Mutations in a minibinder against a DUF4258 domain-containing protein

The surface this binder covers lies near the N-terminus of the target, a DUF4258 domain-containing protein. It consists of an exposed helix face, the strand before it, and the loop and helical turn that follow, with hydrophobic side chains bordered by polar and acidic ones. The binder is a helical miniprotein of 68 residues. Every structure and binding outcome described here comes from computation rather than experiment.

Target sequence: MHFIYRTHAIERMFQRDVNEEDVEHVVKNGEIIESYPDDYPYPSFLVLGYFNKRPLHVVYARDEAENVIVITVYEPTAEKWMEDLKTRRER

Starting binder sequence: SNQEEKGRIMARIMGLLSEARGNGFEEIIRLLEEFRDKFKTTPPTASMLKQMRAALNLTRRVIKEKLQ

Predicted structure:
Amino acid sequence: MHFIYRTHAIERMFQRDVNEEDVEHVVKNGEIIESYPDDYPYPSFLVLGYFNKRPLHVVYARDEAENVIVITVYEPTAEKWMEDLKTRRER
Amino acid sequence: SNQEEKGRIMARIMGLLSEARGNGFEEIIRLLEEFRDKFKTTPPTASMLKQMRAALNLTRRVIKEKLQ
């Protein structure tokens, strides 16, 4: 599995003190909780996982060569997500 | 020392920035300018140095991918 990082993901990883190992662990071992089949140029997915007891959401796509393209990362908050961190809160 | 490492990292930021500017990689230029400005004013703790090294390694890989 080969990982390619978008500049937005690098910025977020720096801001949140998230490293490559954390992101790759979440993509490999986490749960896909949303899919975005109309995303361009490739369909993308939202995955939930955990590192160092912290939850992480990773948005990624797969290209034709089966590379994982990391689009962004963030730590989900209770303001936008139910306690399971998988279901969006309605506002 | 952490201050000596900060100097080496700043030089690395400026080298990558020069390369990105020479190739017109506008998103990468913007990212590196933010790193330069943030890093210039940040005390050089071991944690900050590690975070910046990791971010620059990834940024370098993105530059290499765009040049292929």

The binder uses its second and third helices. Its Phe35, Lys38, Met48, Gln51, Met52 and Ala55 gather around target Phe14, while its Leu31 lies across target Thr7, Ile10 and Glu11, and its Leu58 covers a neighbouring patch. Binder Glu27 hydrogen-bonds to target Thr7, and binder Arg61 forms a salt bridge with target Glu20. Each mutant is compared with the template, meaning the best design so far, initially the starting sequence.

With E65R, the binder is expected to bind about as tightly as before. Binder Glu65, on the third helix, only grazes His2 and Ile4 of the target strand. The longer arginine rests against Ile4, but this brings no clear benefit, and the template keeps its glutamate.

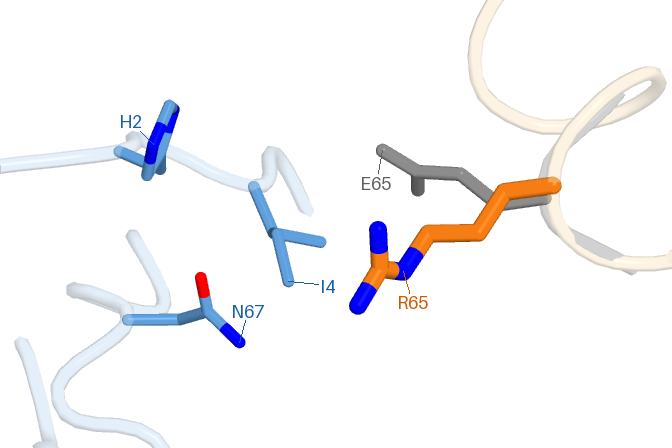
E65R beside target His2, Ile4 and Asn67, with the old side chain in gray, the new one in orange and target residues in blue. Dashes in these pictures mark polar contacts in a single prediction; the discussion ignores those that don't recur across predictions.

If E65D is made instead, binding is likely to be comparable. Aspartate keeps the charge on a shorter side chain, which the model cannot place reliably. Glutamate makes so little contact with the target strand that there is presumably little to lose.

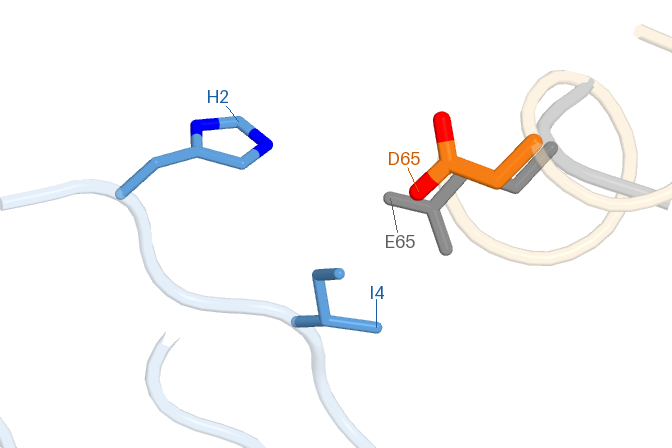
E65D with target His2 and Ile4.

When Q51V is introduced, predicted binding declines. Binder Gln51, on the third helix, lies against target Phe14 and Asp17 and hydrogen-bonds to the Phe14 backbone. The valine's position is uncertain, but a short side chain branched at the beta carbon probably struggles to reach as far, and it is less at home in a helix.

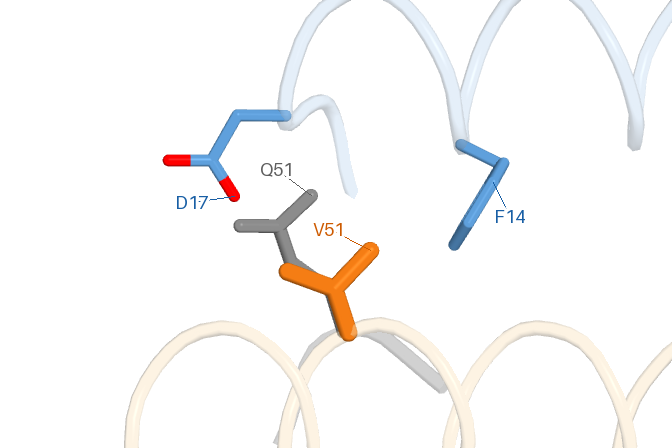
Q51V with target Phe14 and Asp17.

With L58V, the binder is expected to bind less tightly. Binder Leu58 reaches from the third helix to target Tyr5, Ile10, Met13 and Glu20. Valine has no dependable pose here. Since it is also hydrophobic, the likely problem is that its shape fills this patch less well.

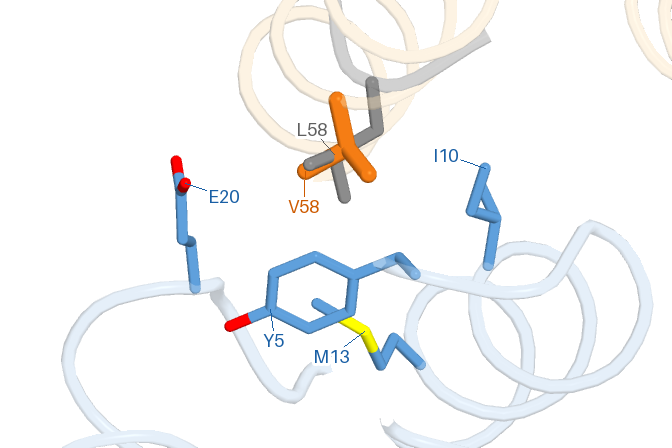
L58V with target Tyr5, Ile10, Met13 and Glu20.

If M48V is made, binding is likely to be poorer. Binder Met48, early in the third helix, leans on target Phe14. The model does not settle where valine sits, so the cost could come from losing that contact or from putting a beta-branched residue at this point in the helix.

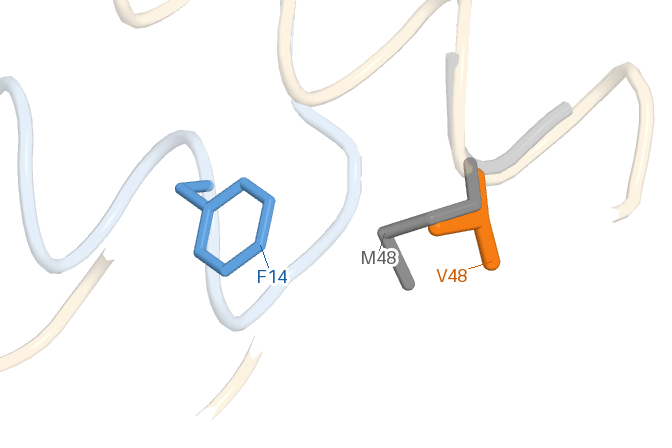
M48V with target Phe14.

When T59I is introduced, predicted binding holds steady. Binder Thr59, on the third helix, just brushes target Ile10, and isoleucine makes a fuller hydrophobic contact with it. The pairing is chemically sensible but yields no evident gain, so threonine stays.

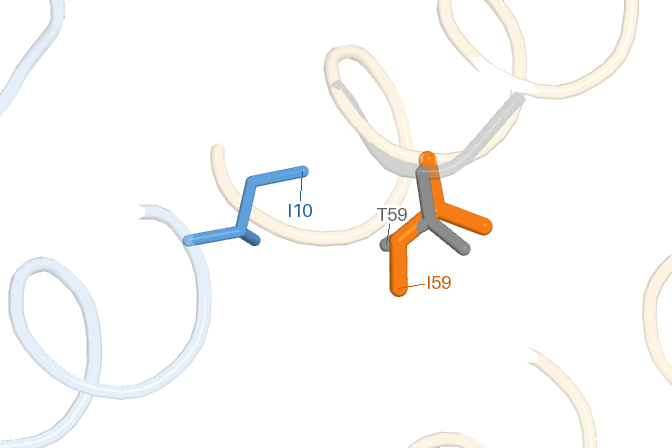
T59I with target Ile10.

With A55I, the binder is expected to bind about as tightly. Binder Ala55 sets its methyl group against target Phe14 from the middle of the third helix. Extra bulk seems tolerable, although how the isoleucine fits remains unresolved.

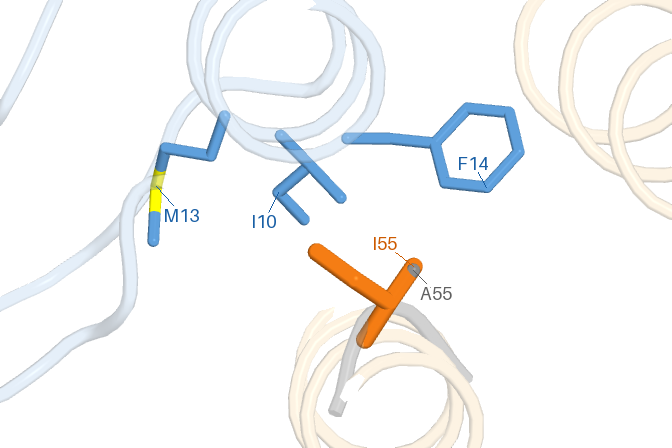
A55I with target Ile10, Met13 and Phe14.

If I28V is made, binding is likely to be better, and this mutant becomes the template. Binder residue 28, on the second helix, only skims target Thr7 as either isoleucine or valine. The contacts do not explain the gain, though a change in the binder's own packing is possible.

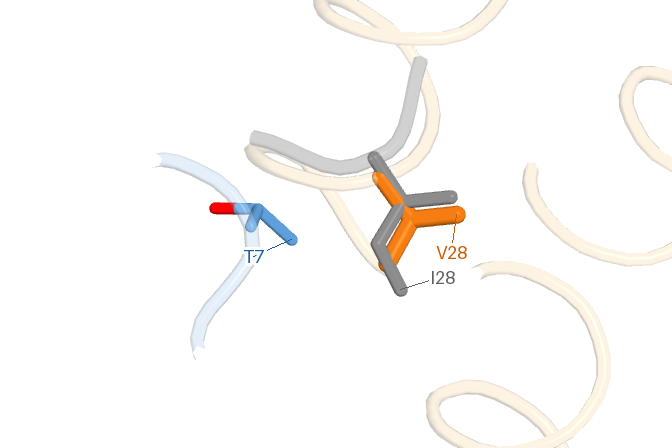
I28V with target Thr7.

When E19T is introduced into this template, predicted binding improves greatly, and the mutation is carried forward with I28V. Binder position 19 lies on the first helix, where neither side chain makes a lasting contact with the target. Removing a negative charge might help against an acidic surface, or the binder's helices might settle differently, but both ideas are conjecture.

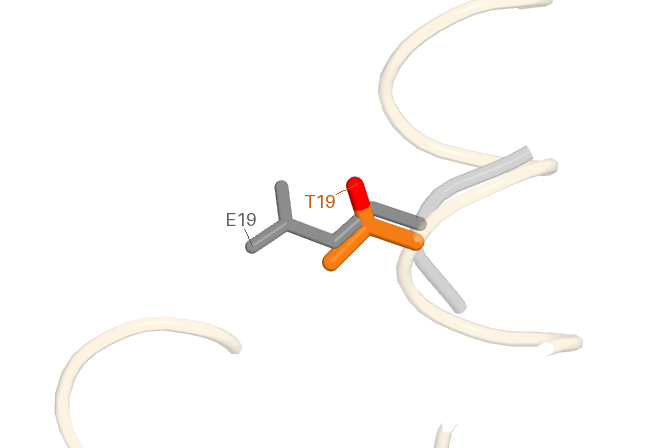
E19T on the binder, with no target residue near enough to draw.

With E65R now made on the template carrying I28V and E19T, the binder is expected to bind far less tightly. Binder Glu65 has only a glancing contact with target Ile4, whereas arginine lies against Ile4 and hydrogen-bonds to target His2. These added contacts do not account for the loss. The same mutation is neutral in the starting design, so its effect evidently depends on the rest of the binder.

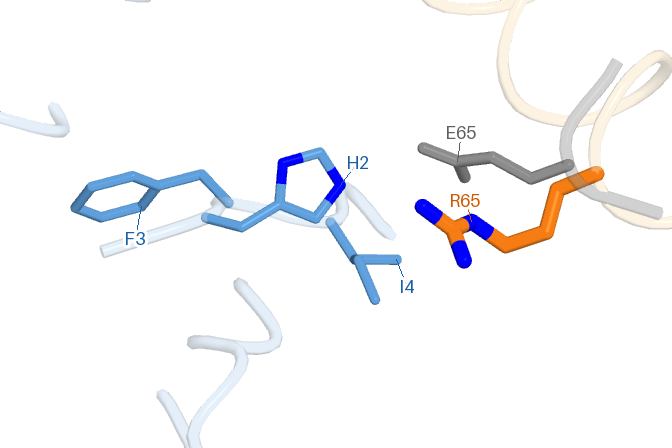
E65R with target His2, Phe3 and Ile4.

If L58A is made, binding is likely to be far poorer. The mutant cannot be positioned with confidence, but a methyl group could hardly replace leucine across target Tyr5, Ile10, Met13 and Glu20. As with valine, the patch is probably left underfilled.

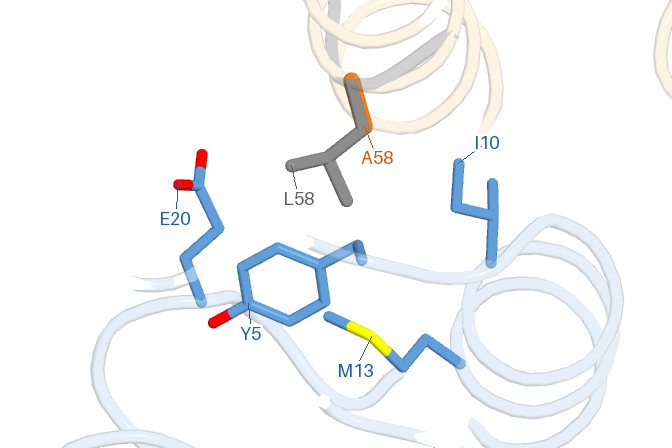
L58A laid onto the template's pose, with target Tyr5, Ile10, Met13 and Glu20.

When Q51F is introduced, predicted binding holds steady. In this template, binder Gln51 contacts target Phe14 and Asp17 without the backbone hydrogen bond. Phenylalanine keeps both contacts and extends to target Val18 and Asn19, while binder Ala55 loses its packing against Phe14. The gain and loss may cancel, and glutamine is retained.

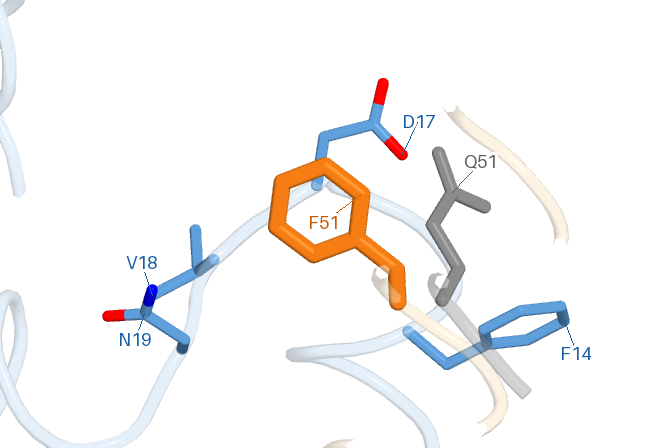
Q51F with target Phe14, Asp17, Val18 and Asn19.

With Q51I, the binder is expected to bind less tightly. Isoleucine still meets target Phe14 and Asp17, and binder Glu34 even gains a hydrogen bond to target Gln15, so the contacts offer no obvious cause. Valine and isoleucine both fare badly here while phenylalanine is tolerated, which suggests that beta-branching is more troublesome than hydrophobicity.

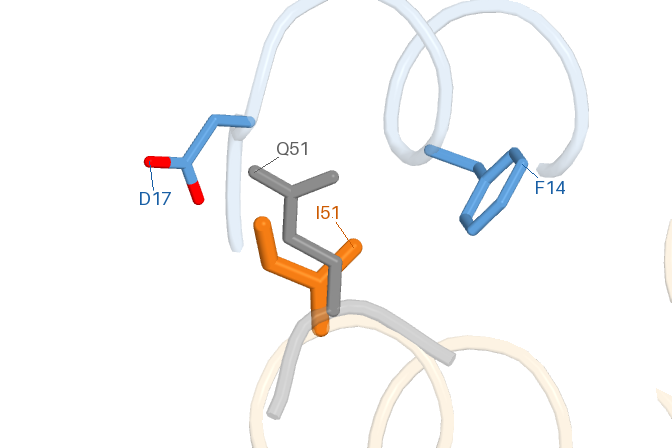
Q51I with target Phe14 and Asp17.

If L58F is made, binding is likely to be far poorer. There is no trustworthy placement for the ring, which may be too broad and rigid for the space leucine occupies among target Tyr5, Ile10, Met13 and Glu20. With smaller and larger replacements both losing ground, this site appears to select for shape.

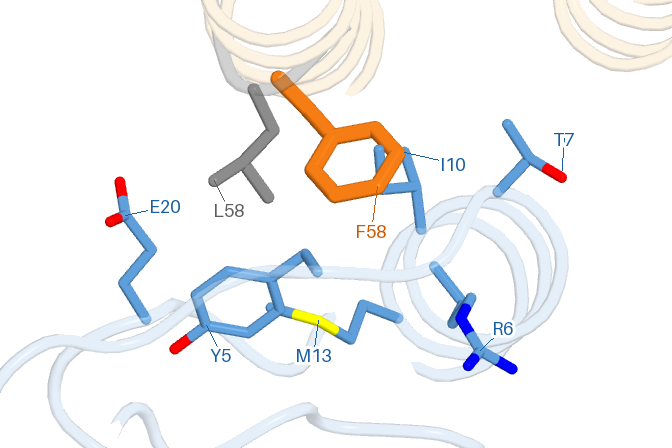
L58F laid onto the template's pose, with target Tyr5, Arg6, Thr7, Ile10, Met13 and Glu20.

When A55G is introduced, predicted binding declines sharply. Glycine gives up alanine's contact with target Phe14 and merely brushes target Ile10, and a new hydrogen bond from binder Glu34 to target Gln15 does not compensate. Glycine probably leaves a gap beside the ring and loosens the helix. Given the earlier tolerance of isoleucine, the position seems to need at least a methyl group.

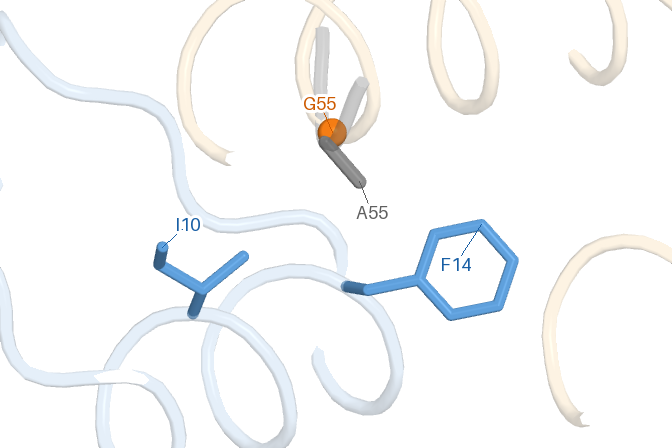
A55G with target Ile10 and Phe14.

With V28A, the binder is expected to bind about as tightly. Like valine, alanine scarcely reaches target Thr7, consistent with a position that adds little direct contact. The template keeps Val28.

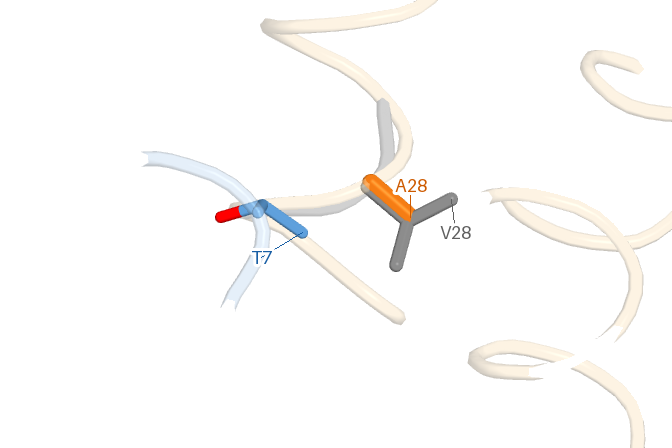
V28A with target Thr7.

If E34Y is made, binding is likely to be better, and the mutation joins the template. Binder Glu34, on the second helix, holds a negative charge close to target Glu11. Tyrosine instead lies against Glu11 and Phe14 and hydrogen-bonds to Gln15, all on the target helix. Relief of repulsion, added packing and the hydrogen bond may each contribute, and this mutant cannot separate them.

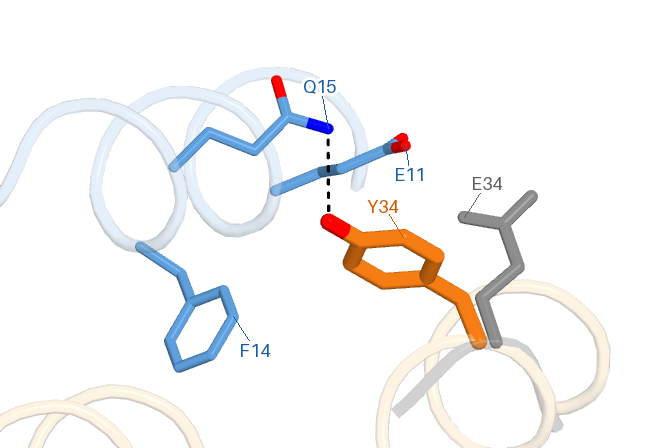
E34Y with target Glu11, Phe14 and Gln15.

When Q51K is introduced, predicted binding holds steady. In the Tyr34 template, binder Gln51 again hydrogen-bonds to the backbone of target Phe14. Lysine preserves that bond and the packing against Phe14, and forms a salt bridge with target Asp17. The cost of stripping water from the charges may offset their attraction, and the mutation is not kept.

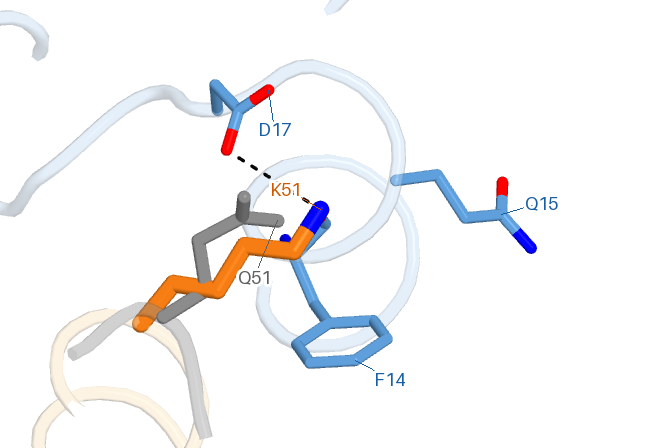
Q51K with target Phe14, Gln15 and Asp17.

With M48S, the binder is expected to bind about as tightly, and the template is unchanged. Serine has no persistent target contact, so methionine's packing against target Phe14 disappears, as does that of binder Gln51 against target Asp17. Both seem dispensable here. The earlier cost of M48V may therefore reflect valine's branching, although the two mutants have different templates.

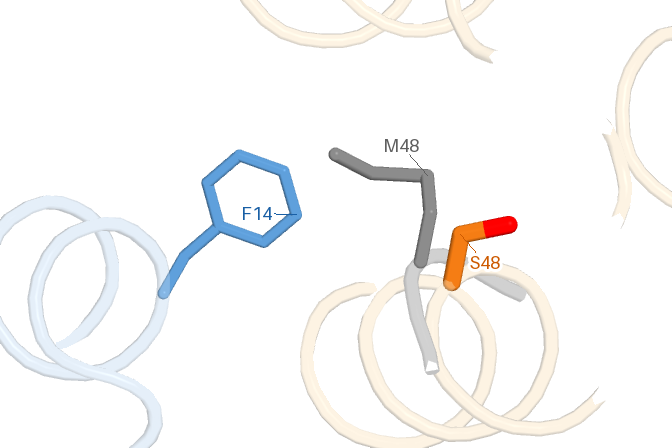
M48S with target Phe14.

The best design overall carries E19T, I28V and E34Y. It is predicted to bind far better than the starting design, and its interface is modelled with confidence.

Final binder sequence: SNQEEKGRIMARIMGLLSTARGNGFEEVIRLLEYFRDKFKTTPPTASMLKQMRAALNLTRRVIKEKLQ

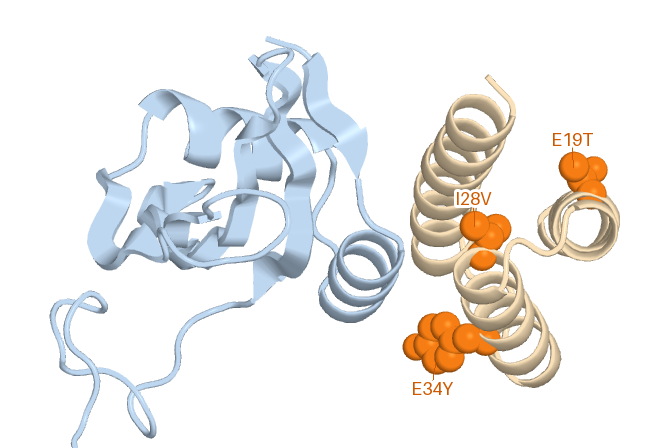
The final complex, with the target in pale blue, the binder in pale orange and the side chains changed by E19T, I28V and E34Y as orange spheres.

The predictions favor a binder that encloses target Phe14 and fits closely over the patch around target Tyr5, Ile10 and Met13. That patch calls for leucine at binder position 58, where alanine, valine and phenylalanine all do worse. Beside Phe14, binder position 55 accepts alanine or isoleucine but not glycine, and position 34 does better with tyrosine than with an acid facing target Glu11. Binder position 51 takes glutamine, lysine or phenylalanine, and position 48 methionine or serine, while the beta-branched residues tried at these sites are best avoided. Binder Leu31, Phe35, Lys38 and Met52 supply further packing, and Glu27 and Arg61 polar links, though no mutant tests them.

Away from that core, the predictions favor threonine at binder position 19 and valine or alanine at 28, for reasons the contacts do not reveal. They give no reward for extra contact from binder positions 59 or 65, and they strongly disfavor Arg65 once Thr19 and Val28 are present, so any added contact needs to be judged in the design that will carry it.